# Nanobody substitutions against an iron-sulfur cluster assembly accessory protein

Target, from a Gammaproteobacteria bacterium: MLNFTSAATAILRNHLPESPEAGYRLLMQKSCSNVKYTLRLENEIRANDELVELEGGIKLFIDSETFPMVDNTKVDFVEENNQSGFVFDNPNITKSGCASCESGC

Starting nanobody, numbered sequentially along the chain: QVQLQESGGGLVQPGGSLRLSCAASGSISDVLSRGWYRQAPGKQREPVAISYEDFPPKYAEPVKGRFTISRDNAQNKVYLQMNSLKPEDTAVYYCWLFQGGGPPISWGQGTQVTVSS

All structures are modelled, and all effects on binding are predicted from them rather than measured.

## Phe55 to Gly, Ser106 to Leu

In CDR2, Phe55 packs against target Pro17, Ser19, Ala22, Leu41 and Asn43; in CDR3, Ser106 hydrogen-bonds to target Gln83. The mutant is predicted to be deleterious, so the starting design remains the template. Leu106 only packs against Gln83, and Gly55 makes no steady contact, probably leaving a partly nonpolar patch uncovered.

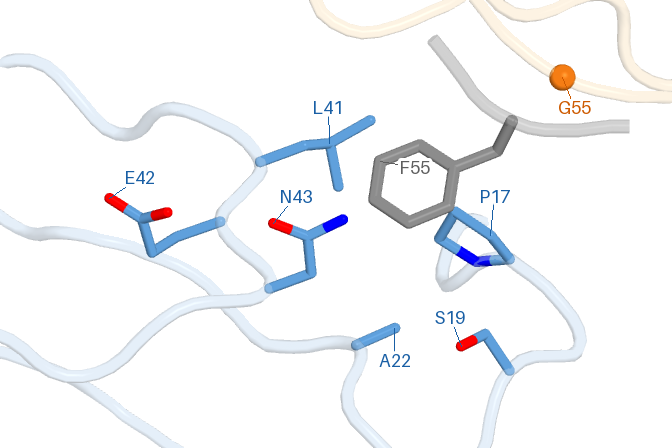
Phe55 (gray) to Gly (orange), with target residues including Pro17, Ser19 and Leu41 in blue. Only one of the repeated predictions is pictured each time, with dashes for its possible hydrogen bonds; a bond that most other predictions lack is treated as absent in the text.

## Phe55 to Tyr, Pro56 to Gly

Phe55 gains a hydroxyl, while neighboring Pro56, which grazes target Ser19, loses its ring. The predicted effect is neutral, and the template stands. Tyr55 still covers target Pro17, Ser19 and Leu41, which may suffice, although nanobody Lys64 loses its salt bridge to target Glu18.

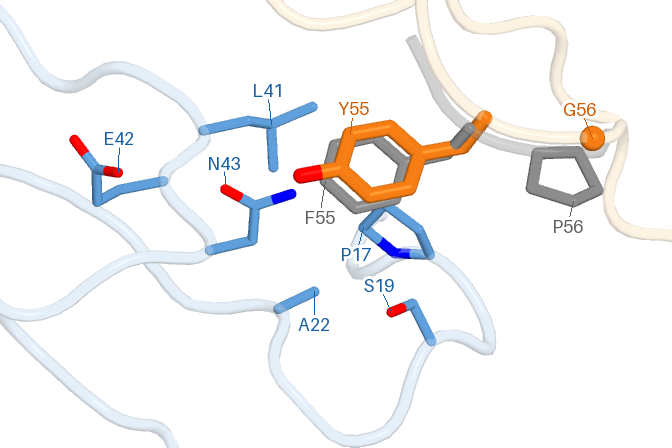
Phe55 to Tyr and Pro56 to Gly near target Pro17, Ser19 and Leu41.

## Phe55 to His, Phe98 to Leu

Both Phe55, on the target's Pro17 patch, and CDR3 Phe98, against target Ile11, His15, Phe77 and Phe86, become smaller. This pair is also predicted to be neutral and is not adopted. Leu98 keeps all those partners, suggesting that an aliphatic side chain can serve here. His55 retains only Pro17.

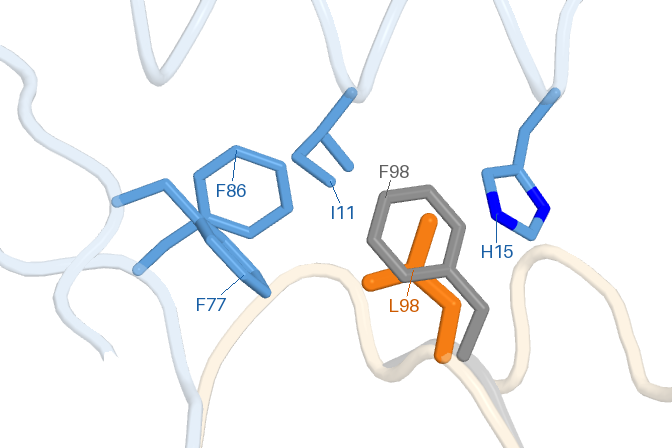
Phe98 to Leu beside target Ile11, His15, Phe77 and Phe86.

## Phe98 to Val, Gly101 to Ser, Gly102 to Phe

Phe98 occupies a largely hydrophobic site, and both CDR3 glycines brush target Tyr37. Predicted to be deleterious, the substitutions are discarded. Ser101 makes only glancing contacts, while Phe102 packs against target Tyr37, Leu39, Phe86 and Phe88. Val98 scarcely reaches target His15 and may be too short for the site.

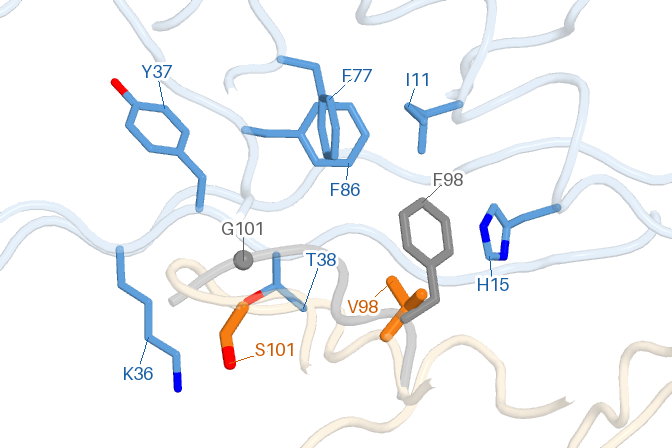
Phe98 to Val and Gly101 to Ser near target His15, Tyr37 and Phe86.

## Ser33 to Gln, Phe55 to Leu, Gln99 to Met

CDR1 Ser33 hydrogen-bonds to target His15, Phe55 covers the Pro17 patch, and CDR3 Gln99 skims target Phe86. The prediction is deleterious, leaving the template unchanged. Gln33 bonds to the His15 backbone, Met99 adds little, and Leu55 keeps only Pro17. Because His55 was tolerated with that same lone contact, lost packing is an incomplete explanation.

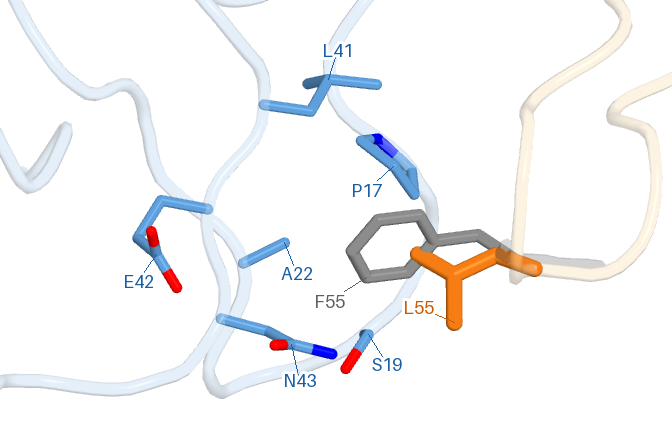
Phe55 to Leu near target Pro17, Ser19 and Leu41.

## Ser33 to Gly, Phe55 to Tyr

Ser33 gives up the hydroxyl that bonds to target His15, and Phe55, over target Pro17, gains one. This mutant is predicted to be beneficial and becomes the template. Gly33 has no steady contact, Tyr55 covers target Pro17, Ser19 and Leu41, and nanobody Phe98 gains target Tyr24. Tyr55 appeared in a neutral mutant, so Gly33 may matter, perhaps by letting the loops settle differently.

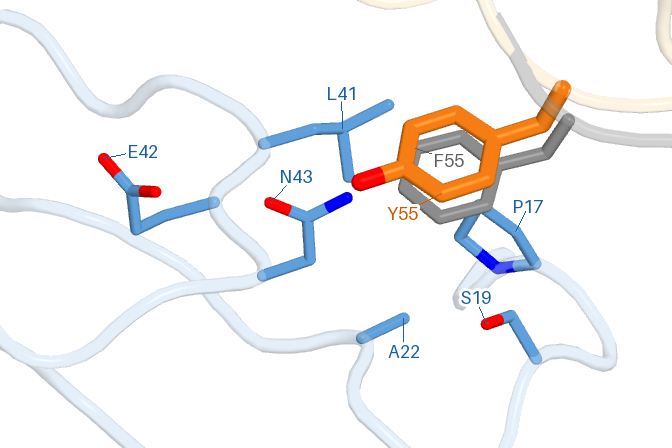
Phe55 to Tyr near target Pro17, Ser19 and Leu41.

## Leu32 to Phe, Gly101 to Lys

CDR1 Leu32 lies against target Tyr24, Leu39, Arg40 and Leu41, while Gly101 grazes target Tyr37 and Phe88. The pair is predicted to be deleterious and is dropped. Phe32 keeps only Arg40 and Leu41, suggesting a poorer fit. Lys101 brushes target Thr38, on a strand whose Lys36 and Arg40 could repel it.

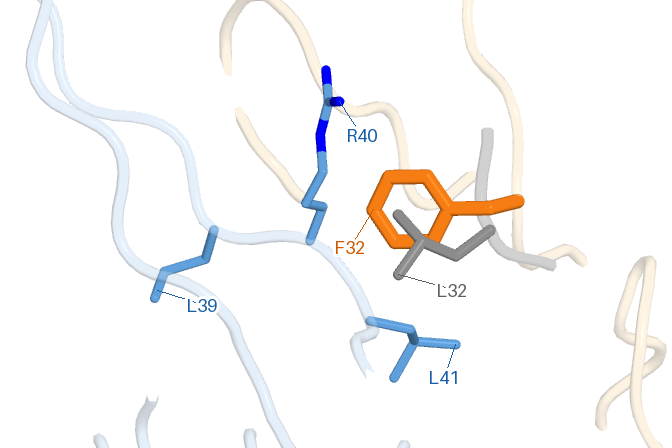
Leu32 to Phe beside target Leu39, Arg40 and Leu41, with the old nanobody overlaid on the new pose.

## Arg34 to Met, Gly101 to Asp, Pro104 to Tyr

CDR1 Arg34 has no steady contact, Gly101 skims target Tyr37 and Phe88, and CDR3 Pro104 rests on target Ser84 and Gly85. A beneficial prediction makes this the new template. Met34 and Tyr104 contribute little contact, but Asp101 hydrogen-bonds to target Thr38, and nanobody Gly102 gains a backbone bond with target Tyr37. Closer pairing along this strand may explain the gain.

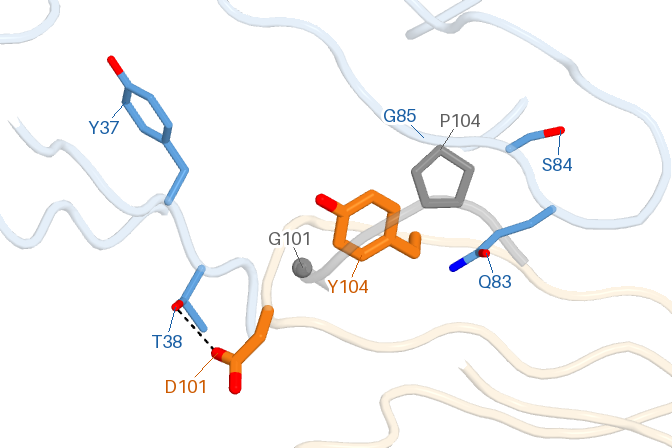
Pro104 to Tyr and Gly101 to Asp near target Thr38 and Ser84, with the old nanobody overlaid on the new pose.

## Ile50 to Phe, Tyr52 to Trp, Gly100 to Ala

CDR2 Ile50 and Tyr52 pack on target His15, Tyr52 also bonding to its backbone; CDR3 Gly100 pairs with the target Leu39 backbone. Enlarging all three is predicted to be deleterious, and the template stays. These contacts survive, and Trp52 adds target Leu16. However, nanobody Lys58 and Lys64 lose bonds to target Arg13 and Glu18, respectively, possibly because the bulk displaces them.

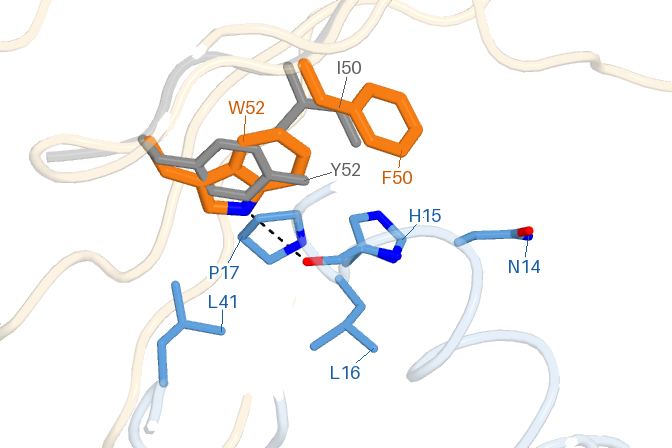
Tyr52 to Trp and Ile50 to Phe near target His15, Leu16 and Pro17.

## Asp30 to Leu, Leu32 to Phe, Tyr52 to His, Gly102 to Trp

CDR1 Asp30 forms a salt bridge with target Arg40, and Leu32 packs on target Leu39 and Arg40. Tyr52 holds target His15, while Gly102 pairs with target Tyr37. The combination, predicted to be deleterious, is set aside. Trp102 adds target Val35 and Lys36, but the Arg40 bridge disappears, Phe32 shifts to target Tyr24 and Leu41, and His52 stops packing on His15. These losses plausibly outweigh the gain.

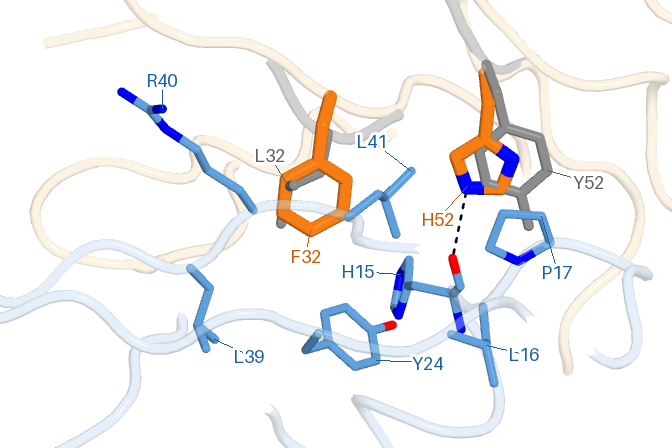
Tyr52 to His and Leu32 to Phe near target His15, Arg40 and Leu41.

## Gly33 to Pro, Tyr52 to Asn, Ile105 to Val

Gly33 has no steady partner, Tyr52 contacts target His15, Pro17 and Leu41, and CDR3 Ile105 packs on target Phe77 while pairing with Ser84. The mutant is predicted to be strongly deleterious and is rejected. Val105 keeps its contacts, but the pose shifts, Asn52 loses the His15 bond, and nanobody Leu32 leaves the target strand. Rigid Pro33 may distort CDR1.

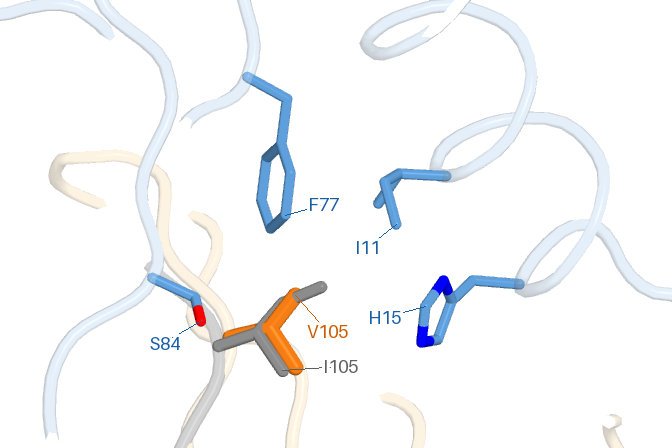
Ile105 to Val near target Phe77 and Ser84.

## Leu32 to Asn, Tyr52 to Trp, Pro103 to Leu, Ile105 to His

Leu32 rests on target Leu39 and Arg40, Tyr52 on His15, and Ile105 on Phe77. CDR3 Pro103 packs against target Leu39, Phe86 and Phe88 and pairs with the Phe86 backbone. The predicted effect is strongly deleterious, so the template is retained. His105 keeps its partners, but Asn32 disengages, and Trp52 and Leu103 lose their backbone bonds. Several anchors appear to fail together.

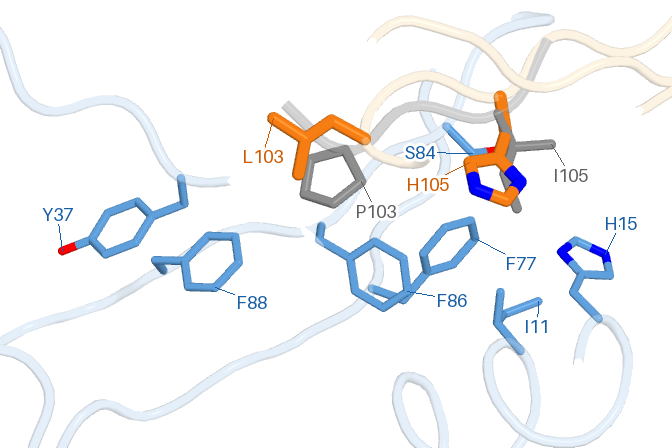
Pro103 to Leu and Ile105 to His near target Phe77, Phe86 and Phe88.

## Asp30 to Asn, Trp96 to Phe, Phe98 to Leu

Asp30 bridges to target Arg40; CDR3 Trp96 and Phe98 pack on target His15, and Phe98 also on Phe86. These substitutions are predicted to be neutral and are not kept. Asn30 and Phe96 make only faint contacts, while Leu98 retains His15. A new salt bridge from nanobody Asp101 to target Lys36 may compensate.

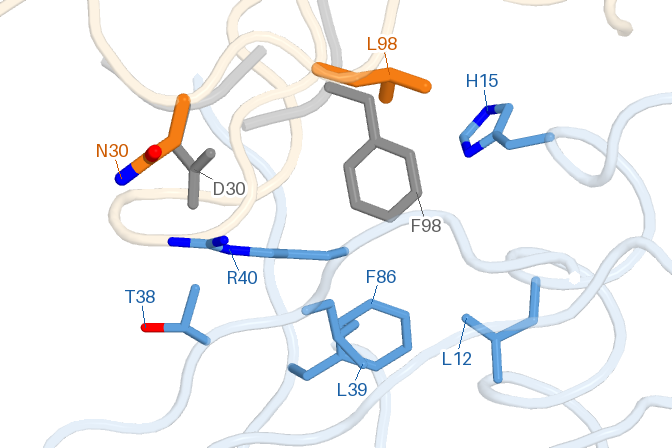
Phe98 to Leu and Asp30 to Asn near target His15, Arg40 and Phe86.

## Ile50 to Met, Tyr52 to Asn, Tyr55 to Phe, Ser106 to Thr

Ile50 and Tyr52 contact target His15, Tyr55 covers the Pro17 patch, and Ser106 brushes target Asn82 and Gln83. With a neutral prediction, the template stands. Thr106 changes little and Phe55 adds target Asn43. Asn52 loses His15, but Met50 spreads across target His15, Leu16 and Pro17, perhaps filling in. Asn52 is thus tolerable in some settings.

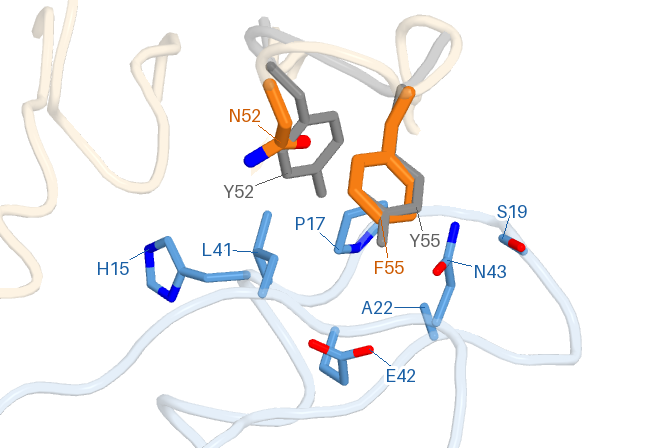
Tyr55 to Phe and Tyr52 to Asn near target His15, Pro17 and Leu41.

## Pro56 to Gly, Trp96 to Thr, Asp101 to Leu, Tyr104 to Arg

Pro56 has no steady contact, Trp96 packs on target His15, Asp101 bonds to target Thr38, and Tyr104 skims target Gln83 to Gly85. The mutant is predicted to be beneficial and replaces the template. None of the new residues makes firm contact, so their own contacts do not explain the gain. It may be indirect: nanobody framework Tyr37 now bonds to target Asn14, and Ile105 reaches target Ile11.

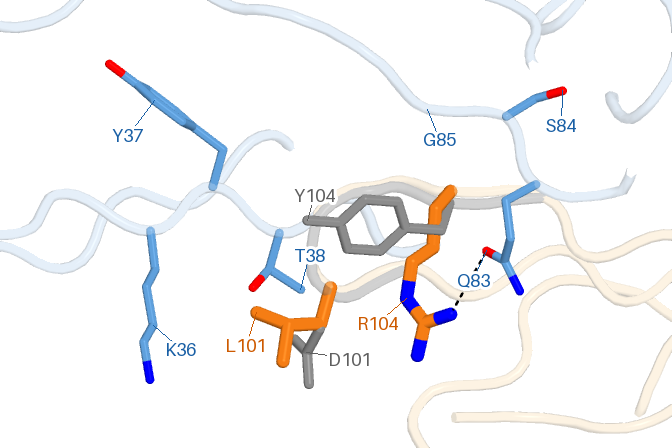
Tyr104 to Arg and Asp101 to Leu near target Thr38, Gln83 and Ser84.

## Tyr55 to Asn, Phe98 to His, Gly100 to Thr

Tyr55 covers target Pro17, Ser19 and Leu41, Phe98 packs on target His15 and Phe86, and Gly100 pairs with target Leu39. Predicted to be strongly deleterious, this mutant is discarded. The model finds no reliable binding arrangement, so its contacts are unknown. Making two hydrophobic anchors polar is a plausible cause.

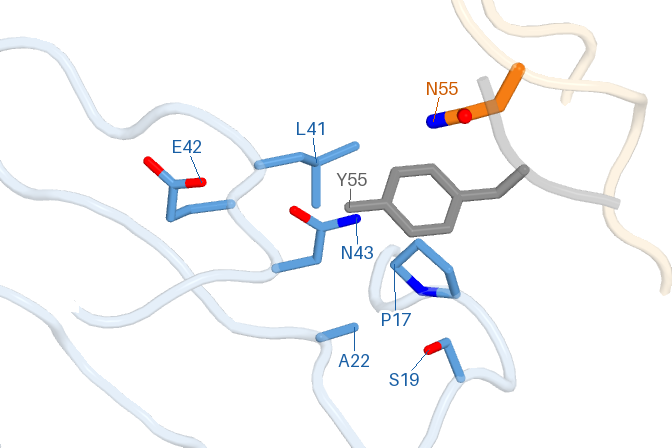
Tyr55 to Asn near target Pro17, Ser19 and Leu41.

## Leu32 to Ile, Tyr55 to Leu, Gly100 to Leu

Leu32 and Gly100 both meet target Leu39, and Tyr55 lies over the Pro17 patch. The prediction is again strongly deleterious, and the template holds. Leu100 keeps its backbone bond and takes up packing on target Arg40, while Ile32 moves to target Leu41, suggesting crowding. Leu55 retains only Pro17.

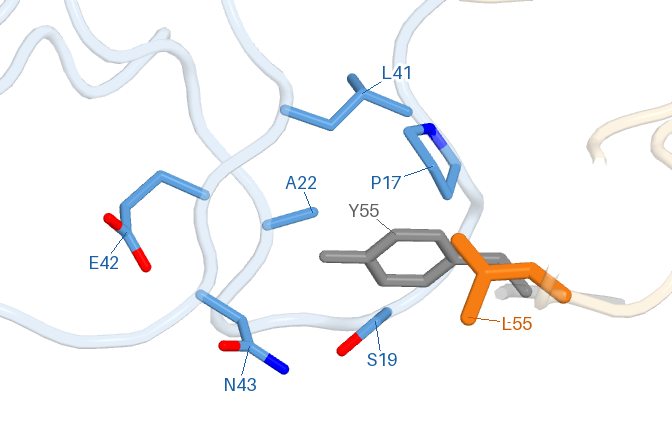
Tyr55 to Leu near target Pro17, Ser19 and Leu41.

## Final design and the target's preferences

The best design carries Gly33, Met34, Tyr55, Gly56, Thr96, Leu101 and Arg104. Its interface is modelled with confidence, and it is predicted to bind far better than the starting nanobody.

Final sequence: QVQLQESGGGLVQPGGSLRLSCAASGSISDVLGMGWYRQAPGKQREPVAISYEDYGPKYAEPVKGRFTISRDNAQNKVYLQMNSLKPEDTAVYYCTLFQGLGPRISWGQGTQVTVSS

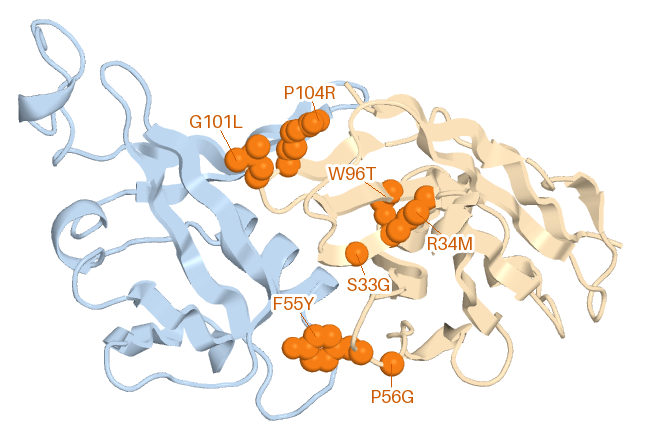
The final complex, with the target pale blue, the nanobody pale orange and substituted side chains as orange spheres.

Because substitutions always came in groups, individual preferences are inferences. The predictions favor a CDR3 that pairs backbone to backbone with the target: Gly100 with Leu39, Gly102 with Tyr37, Pro103 with Phe86 and Ile105 with Ser84, continued by framework Trp107 with Asn82. Nanobody Tyr37, Ile50 and Tyr52 surround target His15, while Lys58 bonds to the nearby target backbone. Framework Arg45 and Lys64 supply positive charges for target Glu79 and Glu18.

On the nanobody, the predictions also favor leucine at 32 against target Leu39 and Arg40, an aromatic ring at 55 over target Pro17, and phenylalanine or leucine at 98 against target His15. Side chains at 100 or 102, replacements for Leu32, tryptophan at 52, nonaromatic residues at 55, and valine or histidine at 98 occur only in mutants predicted to be deleterious and are best avoided.